# Side-chain swaps in a minibinder against an ester cyclase

Our target is an ester cyclase from Caulobacter.

Target sequence: MSSDAAHEFIRRFTDFINSGDPKLAPELVSTDAIFHAPGTPAPLSGPDGYLELLAMLRSAFSDVRWVLEEAVAEGDKIAARFGMSGTNDGSFMGAPPTGKAFQVTSMAFYKLSGGKIVEERGLPDMLSILQQIGLVPQPS

Starting minibinder: SLEDAIEALLEAMERFIKGEITIEELEKAVEKFEKYIEENPTEDFQNNVKLQFFLAIIQEIFAEQGFFSDEDMKELIDFLARMLKTVEDEISS

Co-folded model of the target and the binder:
């Protein structure tokens, strides 16, 4: 895959994750795609798994947004760095909303095949999000 | 079952909060839970986004545990226990 094609892909993927449009998911995400979070033994899979992840995030942070800051492509792989932000205006995992905002850096590595994601390994930095919105303590 | 595995982990988390087991003993309970999930990849678990968030967060906490006081660790584990109870309630419904 050319560098231009990879950067166009990641821009379009960024628009997808910001919209949550279910029509875009199967265009960008393989039916057999796997998404790894650190420490998870059983990854999410496919376009529907990704849409459910986005929906869960939006239920807690209705204004959640990713801003693509940097992307590097080599062969069938893309490394991307995003600014990620939102406001805790909905319940998160049973906890009532705090009304506080967060701003973190999110990073992910993507593997592509046939113009679609077949694998993602990400660093979501959920602990920092929880600390910033006041659900858990910050380090002393 | 997945419910039994969740209940075992919840019990370990509660004992840690009460000071009855060490953080190392809790880490072993988490590893046992993860091994159960790896060996029993059911549709309900594989597509459970809340459980995936739980696992990601608990691993972040253990990776950074040296930066937290004992009391902060108990508060973090208490929050995680509440998250895991939400997952258990969802599976049972």
């Amino acid at each position: 895959m050319s560098s231009d094609a990879a950067h166009e892909f990641i821009r379009r993927f960024t628009d997808f994750i910001n919209s949550g449009d279910p029509k875009l998911a199967p265009e960008l995400v393989s039916t057999d795609a796997i998404f790894h979070a650190p420490g998870t033994p059983a990854p999410l899979s496919g376009p529907d798994g990704y849409l459910e992840l986005l929906a869960m995030l939006r239920s807690a942070f209705s204004d959640v947004r990713w801003v693509l800051e940097e992307a590097v492509a080599e062969g069938d792989k893309i490394a991307a760095r995003f600014g990620m932000s939102g406001t805790n205006d909905g319940s998160f995992m049973g906890a009532p909303p705090t009304g506080k905002a967060f701003q973190v850096t999110s990073m992910a590595f993507y593997k592509l095949s046939g113009g679609k994601i077949v694998e993602e390994r990400g660093l979501p930095d959920m602990l920092s999000i929880l600390q910033q919105i006041g659900l858990v303590p910050q380090p002393s | 079952s997945l419910e039994d595995a969740i209940e075992a982990l919840l019990e370990a988390m509660e004992r840690f909060i009460k000071g009855e087991i060490t953080i190392e003993e809790l880490e072993k309970a988490v590893e046992k839970f993860e091994k159960y999930i790896e060996e029993n990849p059911t549709e309900d678990f594989q597509n459970n986004v809340k459980l995936q968030f739980f696992l990601a967060i608990i691993q972040e906490i253990f990776a950074e545990q040296g930066f937290f006081s004992d009391e902060d660790m108990k508060e973090l584990i208490d929050f995680l226990a509440r998250m895991l109870k939400t997952v258990e309630d969802e599976i049972s419904s």

Nobody has measured binding here; every structure and every effect we discuss is a computed prediction.

## F67Y and F68L

We begin with two neighboring swaps, F67Y and F68L. Binder F67, on helix 3, only grazes target P139 and S140, while F68, in the following loop, rests against target L127 and P139. Our model suggests that the pair hinders recognition of the target, so the starting design remains the reference, our best so far.

The variant has no reliable placement to inspect. Leucine may cover less surface than the ring it replaces, but we cannot separate the swaps.

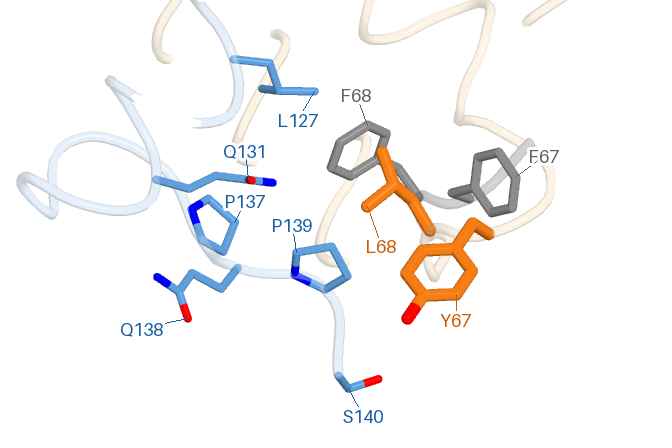
F67Y and F68L near target L127, P139 and S140, with old side chains gray, new ones orange and target residues blue. Only one of the repeated predictions is pictured each time, with dashes for its possible hydrogen bonds; the text follows the consensus of the predictions, so the two can differ.

## A56Q and F68K

This round combines A56Q with F68K. Binder A56, on helix 3, brushes target A37, P38 and T40, and F68 meets target L127 and P139. Binding is predicted to be impaired, and we keep the reference.

Again the binder's position is uncertain. Both swaps bring polar groups to largely nonpolar surroundings, and either could be costly.

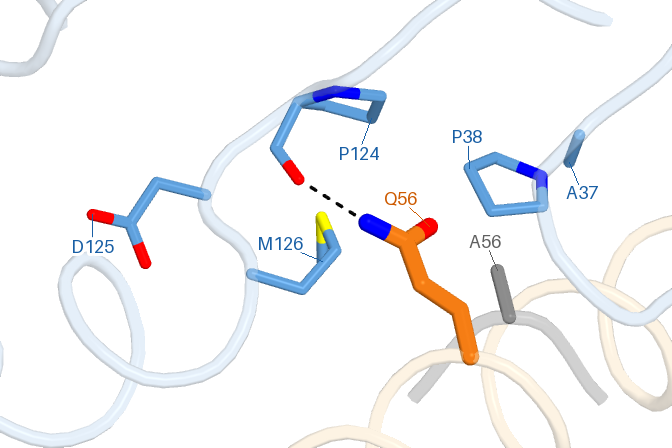
A56Q beside target A37, P38 and M126.

## N47M and Q59H

Next come N47M and Q59H, both on helix 3. Binder N47 lightly touches target L44 and E52, and Q59 just reaches target P38 and G39. The pair is a large predicted gain for binding and becomes the reference.

Binder H59 now lies against target G39 and hydrogen-bonds to its backbone, while M47 finds no lasting partner. Elsewhere, binder I37, F45 and Q46 pick up target A42, D48 and E52, respectively. Histidine anchoring the target loop is a plausible explanation, though methionine could help indirectly.

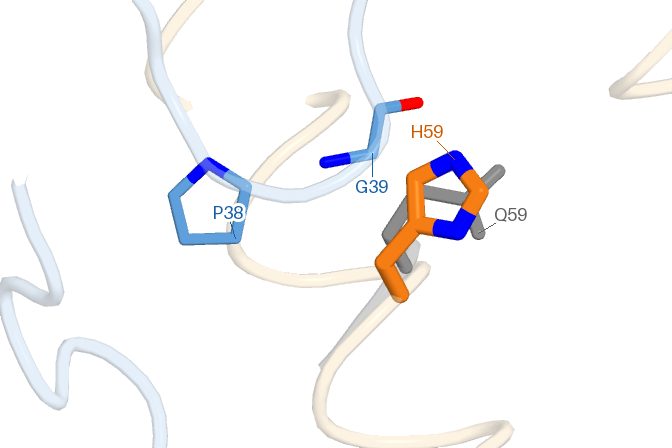
Q59H beside target P38 and G39.

## E34Y

On helix 2 we try E34Y, replacing a glutamate that leans on target P41. The variant's modelled grip tightens, and we carry the swap forward.

The tyrosine spreads across target G39, T40 and P41, and binder H59 adds target P38. A flat ring probably suits this proline and its neighboring backbone better than a flexible, charged side chain does.

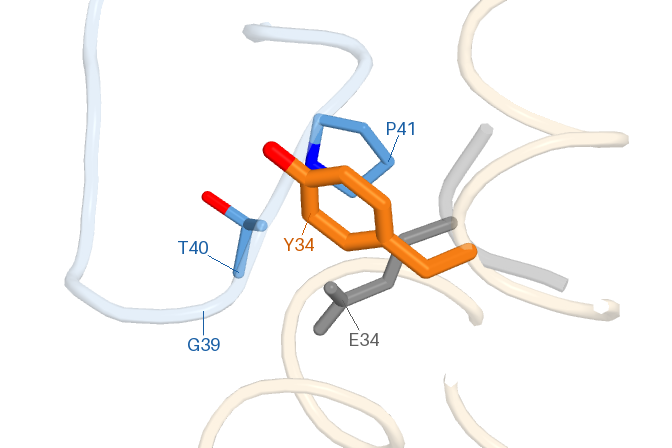
E34Y beside target G39, T40 and P41.

## V49L and E60K

Now consider V49L with E60K. Binder V49 sits among target L44, E52, L53 and M56. Binder E60 hydrogen-bonds to the backbone of target M126 and L127, close to the like charge of target D125. If tested, this variant should come out behind the reference, so we drop it.

The lysine forms a salt bridge with target D125 but gives up the backbone hydrogen bonds, and the leucine loses target E52. Those bonds may matter more than charge pairing, or leucine may fit less well than valine.

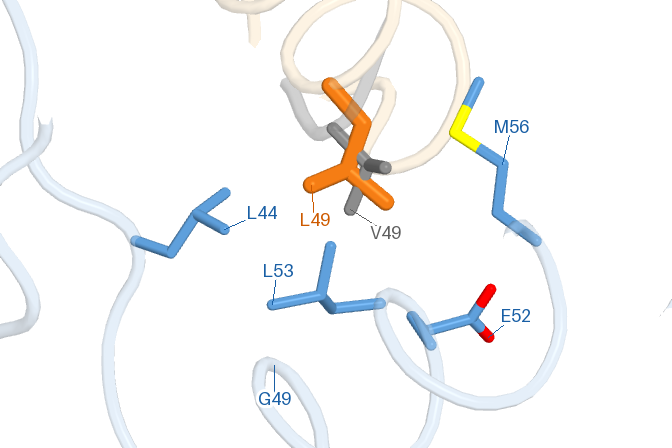
V49L among target L44, E52, L53 and M56.

## L55F

The swap L55F changes a helix 3 leucine lying against target T40 and P41. Our model suggests that it enhances recognition, and it joins the reference.

Phenylalanine keeps the same partners, while target F92 trades binder I57 for binder F53. The contacts alone do not explain the gain, though a broader nonpolar face may cover the proline better.

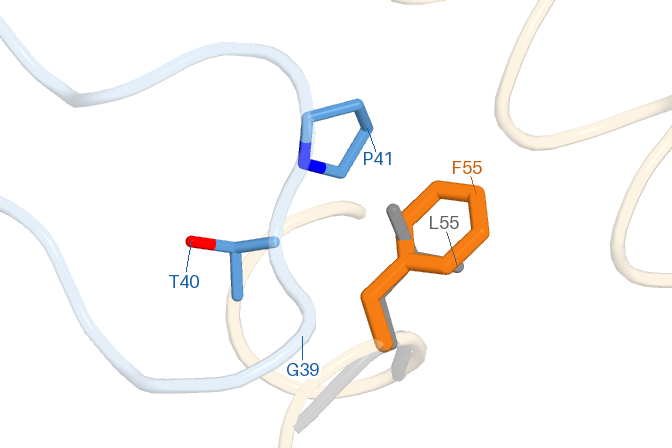
L55F beside target G39, T40 and P41.

## I37V and E60Q

Here we pair I37V with E60Q. Binder I37 touches target P41, and E60 holds the backbone of target M126 and L127 beside D125. Predicted binding is essentially preserved, and the reference stands.

Valine still reaches target P41. Glutamine hydrogen-bonds to target D125 and the L127 backbone but lets go of M126. Relief from charge repulsion may offset that loss.

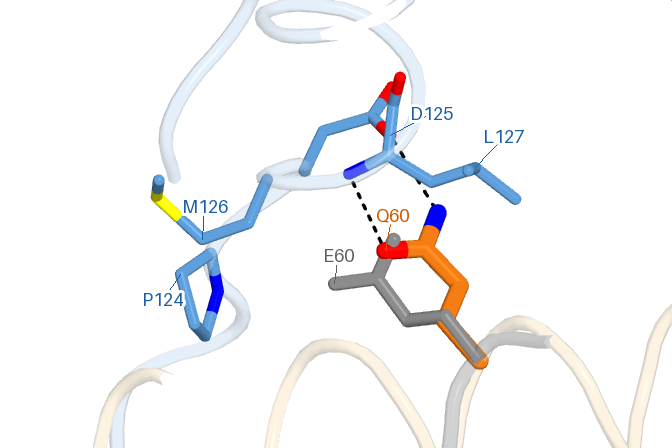
E60Q beside target D125, M126 and L127.

## F45Y and H59N

This round brings F45Y and H59N. Binder F45 lies along target D48, G49 and E52, and H59 covers target P38 and G39. The pair is a computed loss for binding, and we keep neither.

Tyrosine retains the old partners. Asparagine hydrogen-bonds to the backbone of target G39 but no longer nestles against the loop. Perhaps the histidine ring offers more than a hydrogen bond can, although the tyrosine may share the blame.

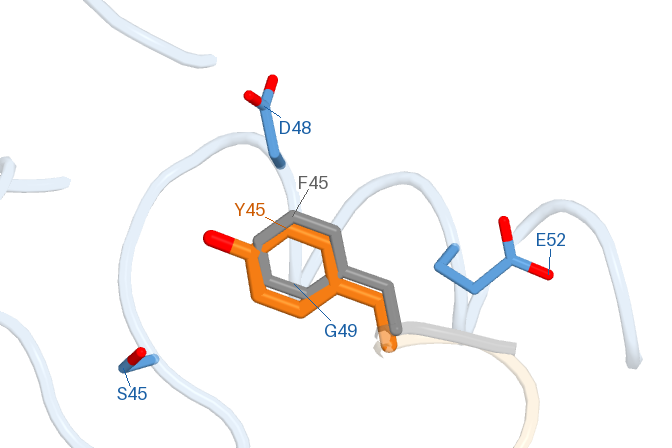
F45Y beside target D48, G49 and E52.

## F53R and F79M

We turn to F53R and F79M. Binder F53 is surrounded by target L53, M56, L57, F92 and M126, while F79, on helix 4, meets target L130, L135 and V136. The predicted grip loosens sharply, so the reference is unchanged.

No trustworthy arrangement of the complex emerges. Burying arginine's charge in a hydrophobic pocket is a likely cause, but losing the helix 4 ring may also contribute.

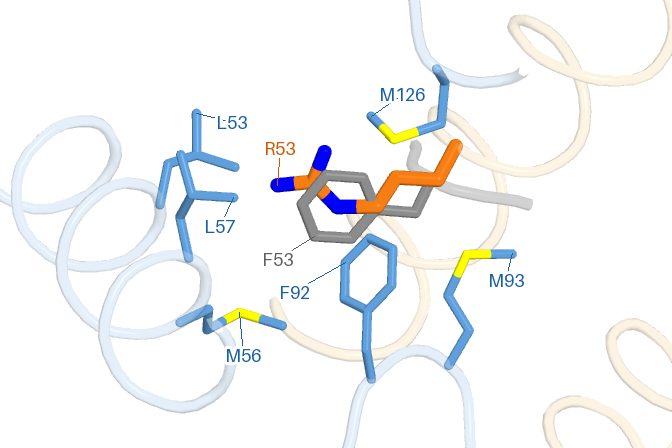
F53R among target L53, M56, L57, F92 and M126.

## F16Y and A56V

Next are F16Y and A56V. Binder F16, on helix 1, has no persistent contact with the target, and A56 skims target P38 and T40. If tested, this variant should come out ahead of the reference, and we adopt both swaps.

Valine now reaches target M126, while the tyrosine stays out of contact. Filling a small nonpolar gap would explain the result, though we cannot exclude an effect from helix 1.

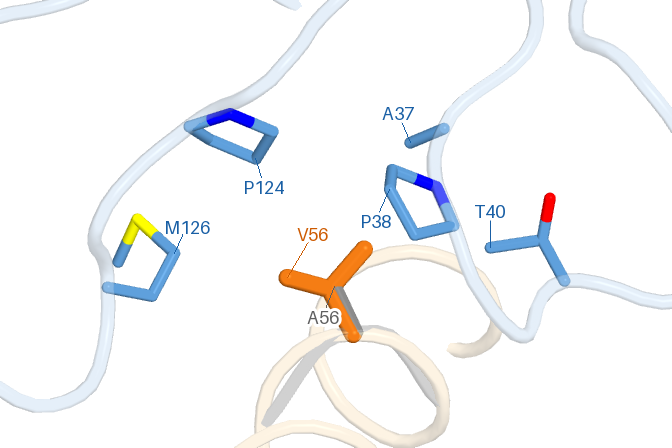
A56V near target P38, T40 and M126.

## F67E

With F67E, we put an acid in place of a ring that hardly reaches target P139 and S140. Our model suggests that recognition is largely unaffected, and we retain phenylalanine.

Glutamate settles against target P139. Tolerance of such different chemistry suggests that this position contributes little.

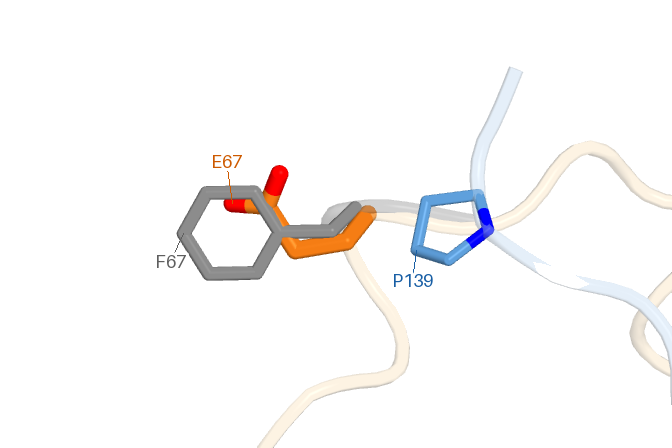
F67E beside target P139.

## F53M

The swap F53M replaces the ring enclosed by target L53, M56, L57, F92 and M126. Binding is expected to be roughly preserved, and the reference stays.

Methionine keeps target M56, F92 and M126 but loses L53 and L57, while binder Q52 gains hydrogen bonds to target T40 and the A42 backbone. The pocket apparently accepts a flexible hydrophobic side chain in place of an aromatic one.

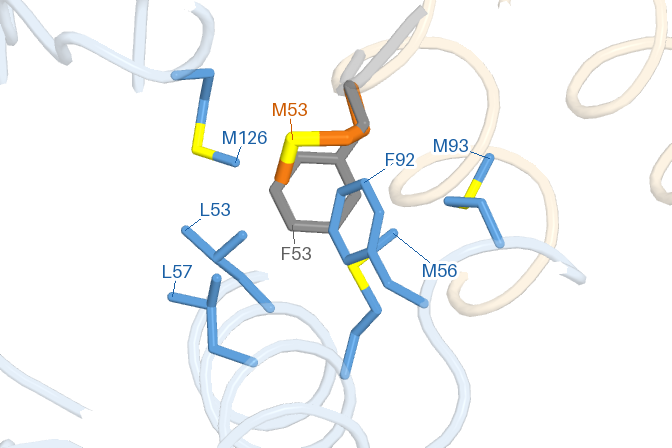
F53M among target L53, M56, L57, F92 and M126.

## R82T

On helix 4, R82T replaces an arginine with no regular partner on the target. The swap is about binding-neutral in the prediction, and we leave it out.

Threonine touches target G94, and binder F79 adds target F92. These additions may simply be too modest to matter.

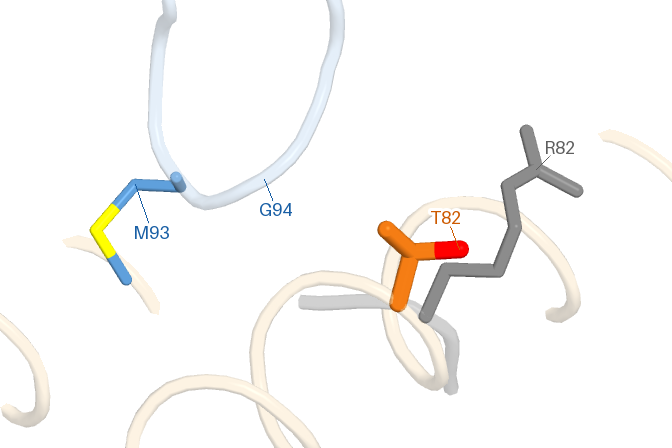
R82T near target M93 and G94.

## V56L

Now V56L enlarges the binder valine that rests on target M126. The modelled grip loosens, so valine stays.

Leucine reaches target P38 and P124 as well as M126, so a wider reach is no guarantee of a better fit. I would infer that space is limited here, which also fits the earlier rounds with glutamine and valine.

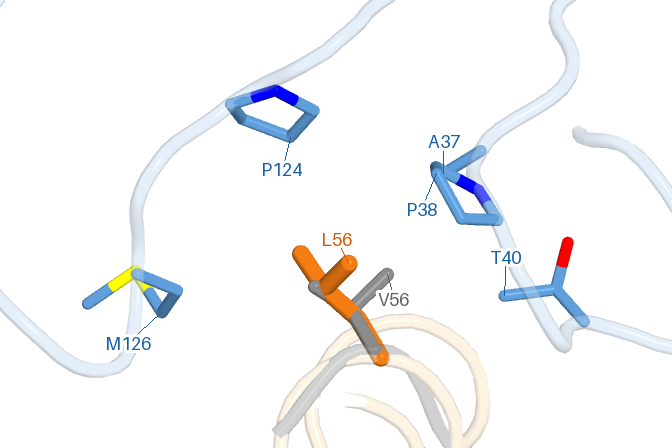
V56L among target P38, P124 and M126.

## F55Y

The swap F55Y adds a hydroxyl to the binder ring covering target T40 and P41. If tested, it should come out far behind the reference, and we set it aside.

Tyrosine keeps those partners and hydrogen-bonds to the backbone of target G39. However, binder Y34, I37 and F53 lose target T40, P41 and F92, respectively. Accommodating the hydroxyl may shift the loop and disturb the surrounding fit.

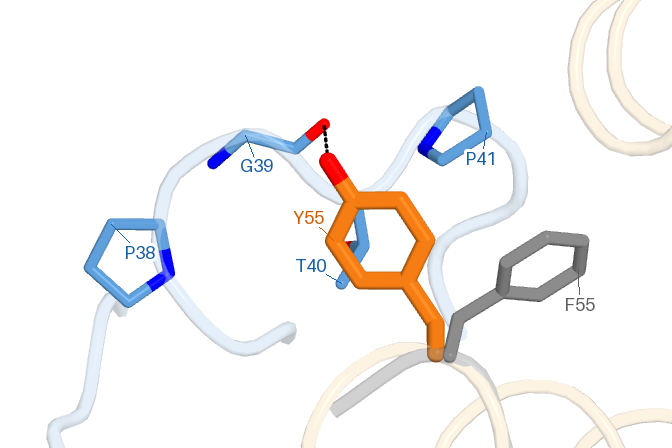
F55Y beside target G39, T40 and P41.

## E38D

Back on helix 2, E38D shortens a glutamate in glancing contact with target P41. Our model suggests no real effect on recognition, so we keep the reference.

Aspartate sits against that proline, and binder Q52 gains hydrogen bonds to target T40 and the A42 backbone. Keeping the same charge at the edge of the interface probably changes little.

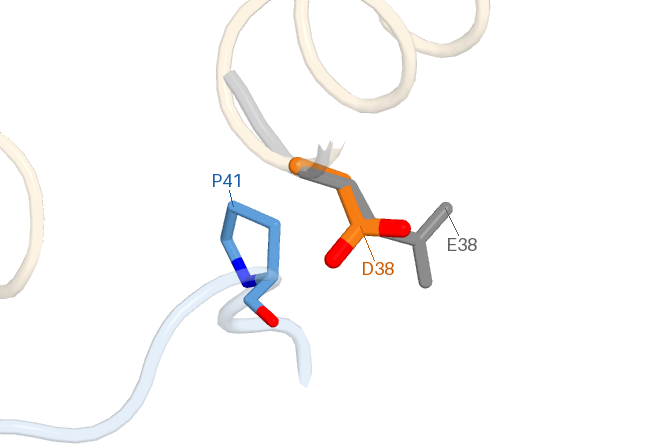
E38D beside target P41.

## I57D

In this round, I57D replaces a helix 3 isoleucine that contacts target F92, M126 and L130. Binding is predicted to be severely impaired, and isoleucine remains.

The model cannot place this binder with any certainty. Aspartate would presumably have to shed water to enter a nonpolar patch that offers its charge nothing in return.

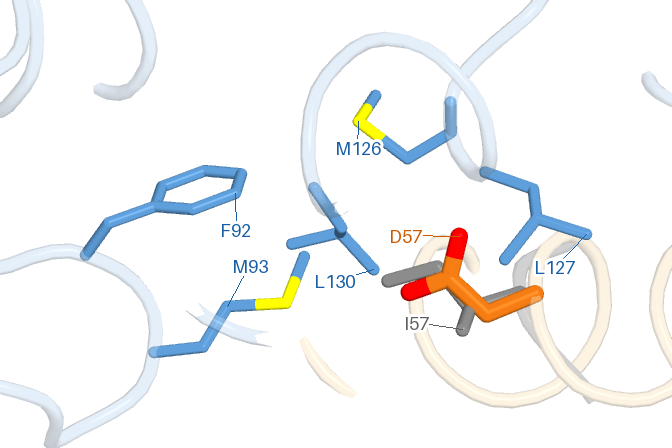
I57D among target F92, M126 and L130.

## I37V and E60Q revisited

We repeat I37V and E60Q on a reference that now carries Y16 and V56. Binder I37 still meets target P41, and E60 lies against target D125, M126 and L127. The pair is computed to be about binding-neutral, and we do not adopt it.

Valine keeps the proline contact. This time glutamine holds the backbone of both target M126 and L127 while hydrogen-bonding to D125. Accepting backbone hydrogen bonds may matter more here than carrying a charge.

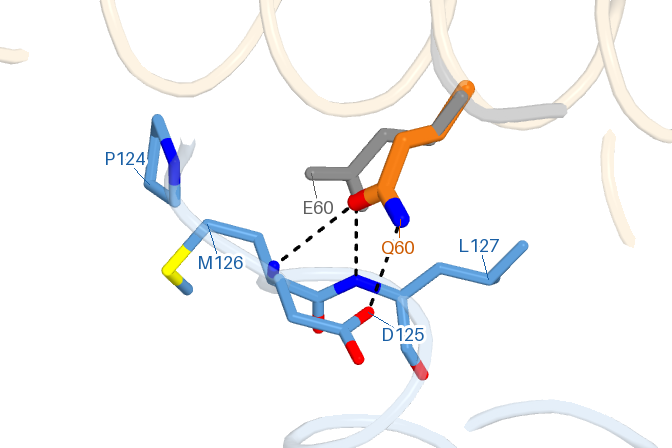
E60Q near target P124, D125, M126 and L127.

## F16Y, E34Y, N47M, L55F, A56V and Q59H together

The best design carries these six swaps. It is predicted to bind far better than the starting design, and its interface is modelled with confidence.

Final sequence: SLEDAIEALLEAMERYIKGEITIEELEKAVEKFYKYIEENPTEDFQMNVKLQFFFVIIHEIFAEQGFFSDEDMKELIDFLARMLKTVEDEISS

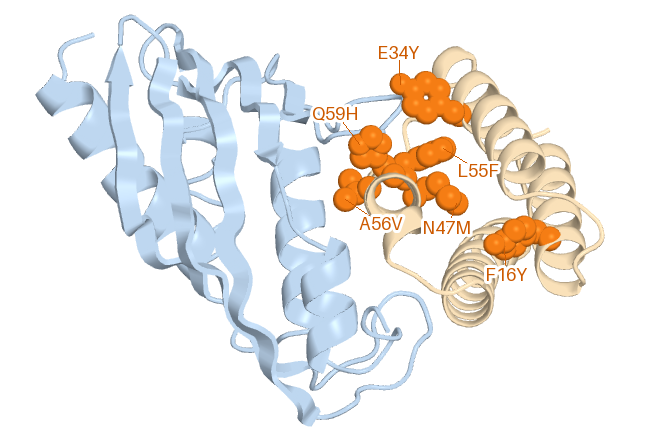
The whole final complex, with the target pale blue, the binder pale orange and side chains that differ from the start as orange spheres.

So what does this target want? The predictions favor a hydrophobic center on binder helix 3, where V49, F53, V56 and I57 face target L53, M56, F92, M126 and L130. Binder position 53 accepts phenylalanine or methionine, and position 56 prefers valine to leucine. Binder F68, L76 and F79 extend this nonpolar surface toward target L127 and the stretch from L135 to P139, although no round isolates their contributions.

Along the target loop from P38 to P41, the predictions favor rings on the binder: tyrosine at 34, phenylalanine at 55 and, less certainly, histidine at 59. At binder position 60, they accept glutamate or glutamine, either of which can hydrogen-bond to the target backbone.

They argue against charge in the hydrophobic center, extra bulk at binder position 56 and a hydroxyl at 55, and they suggest caution about gaining a salt bridge or hydrogen bond at the expense of an existing fit.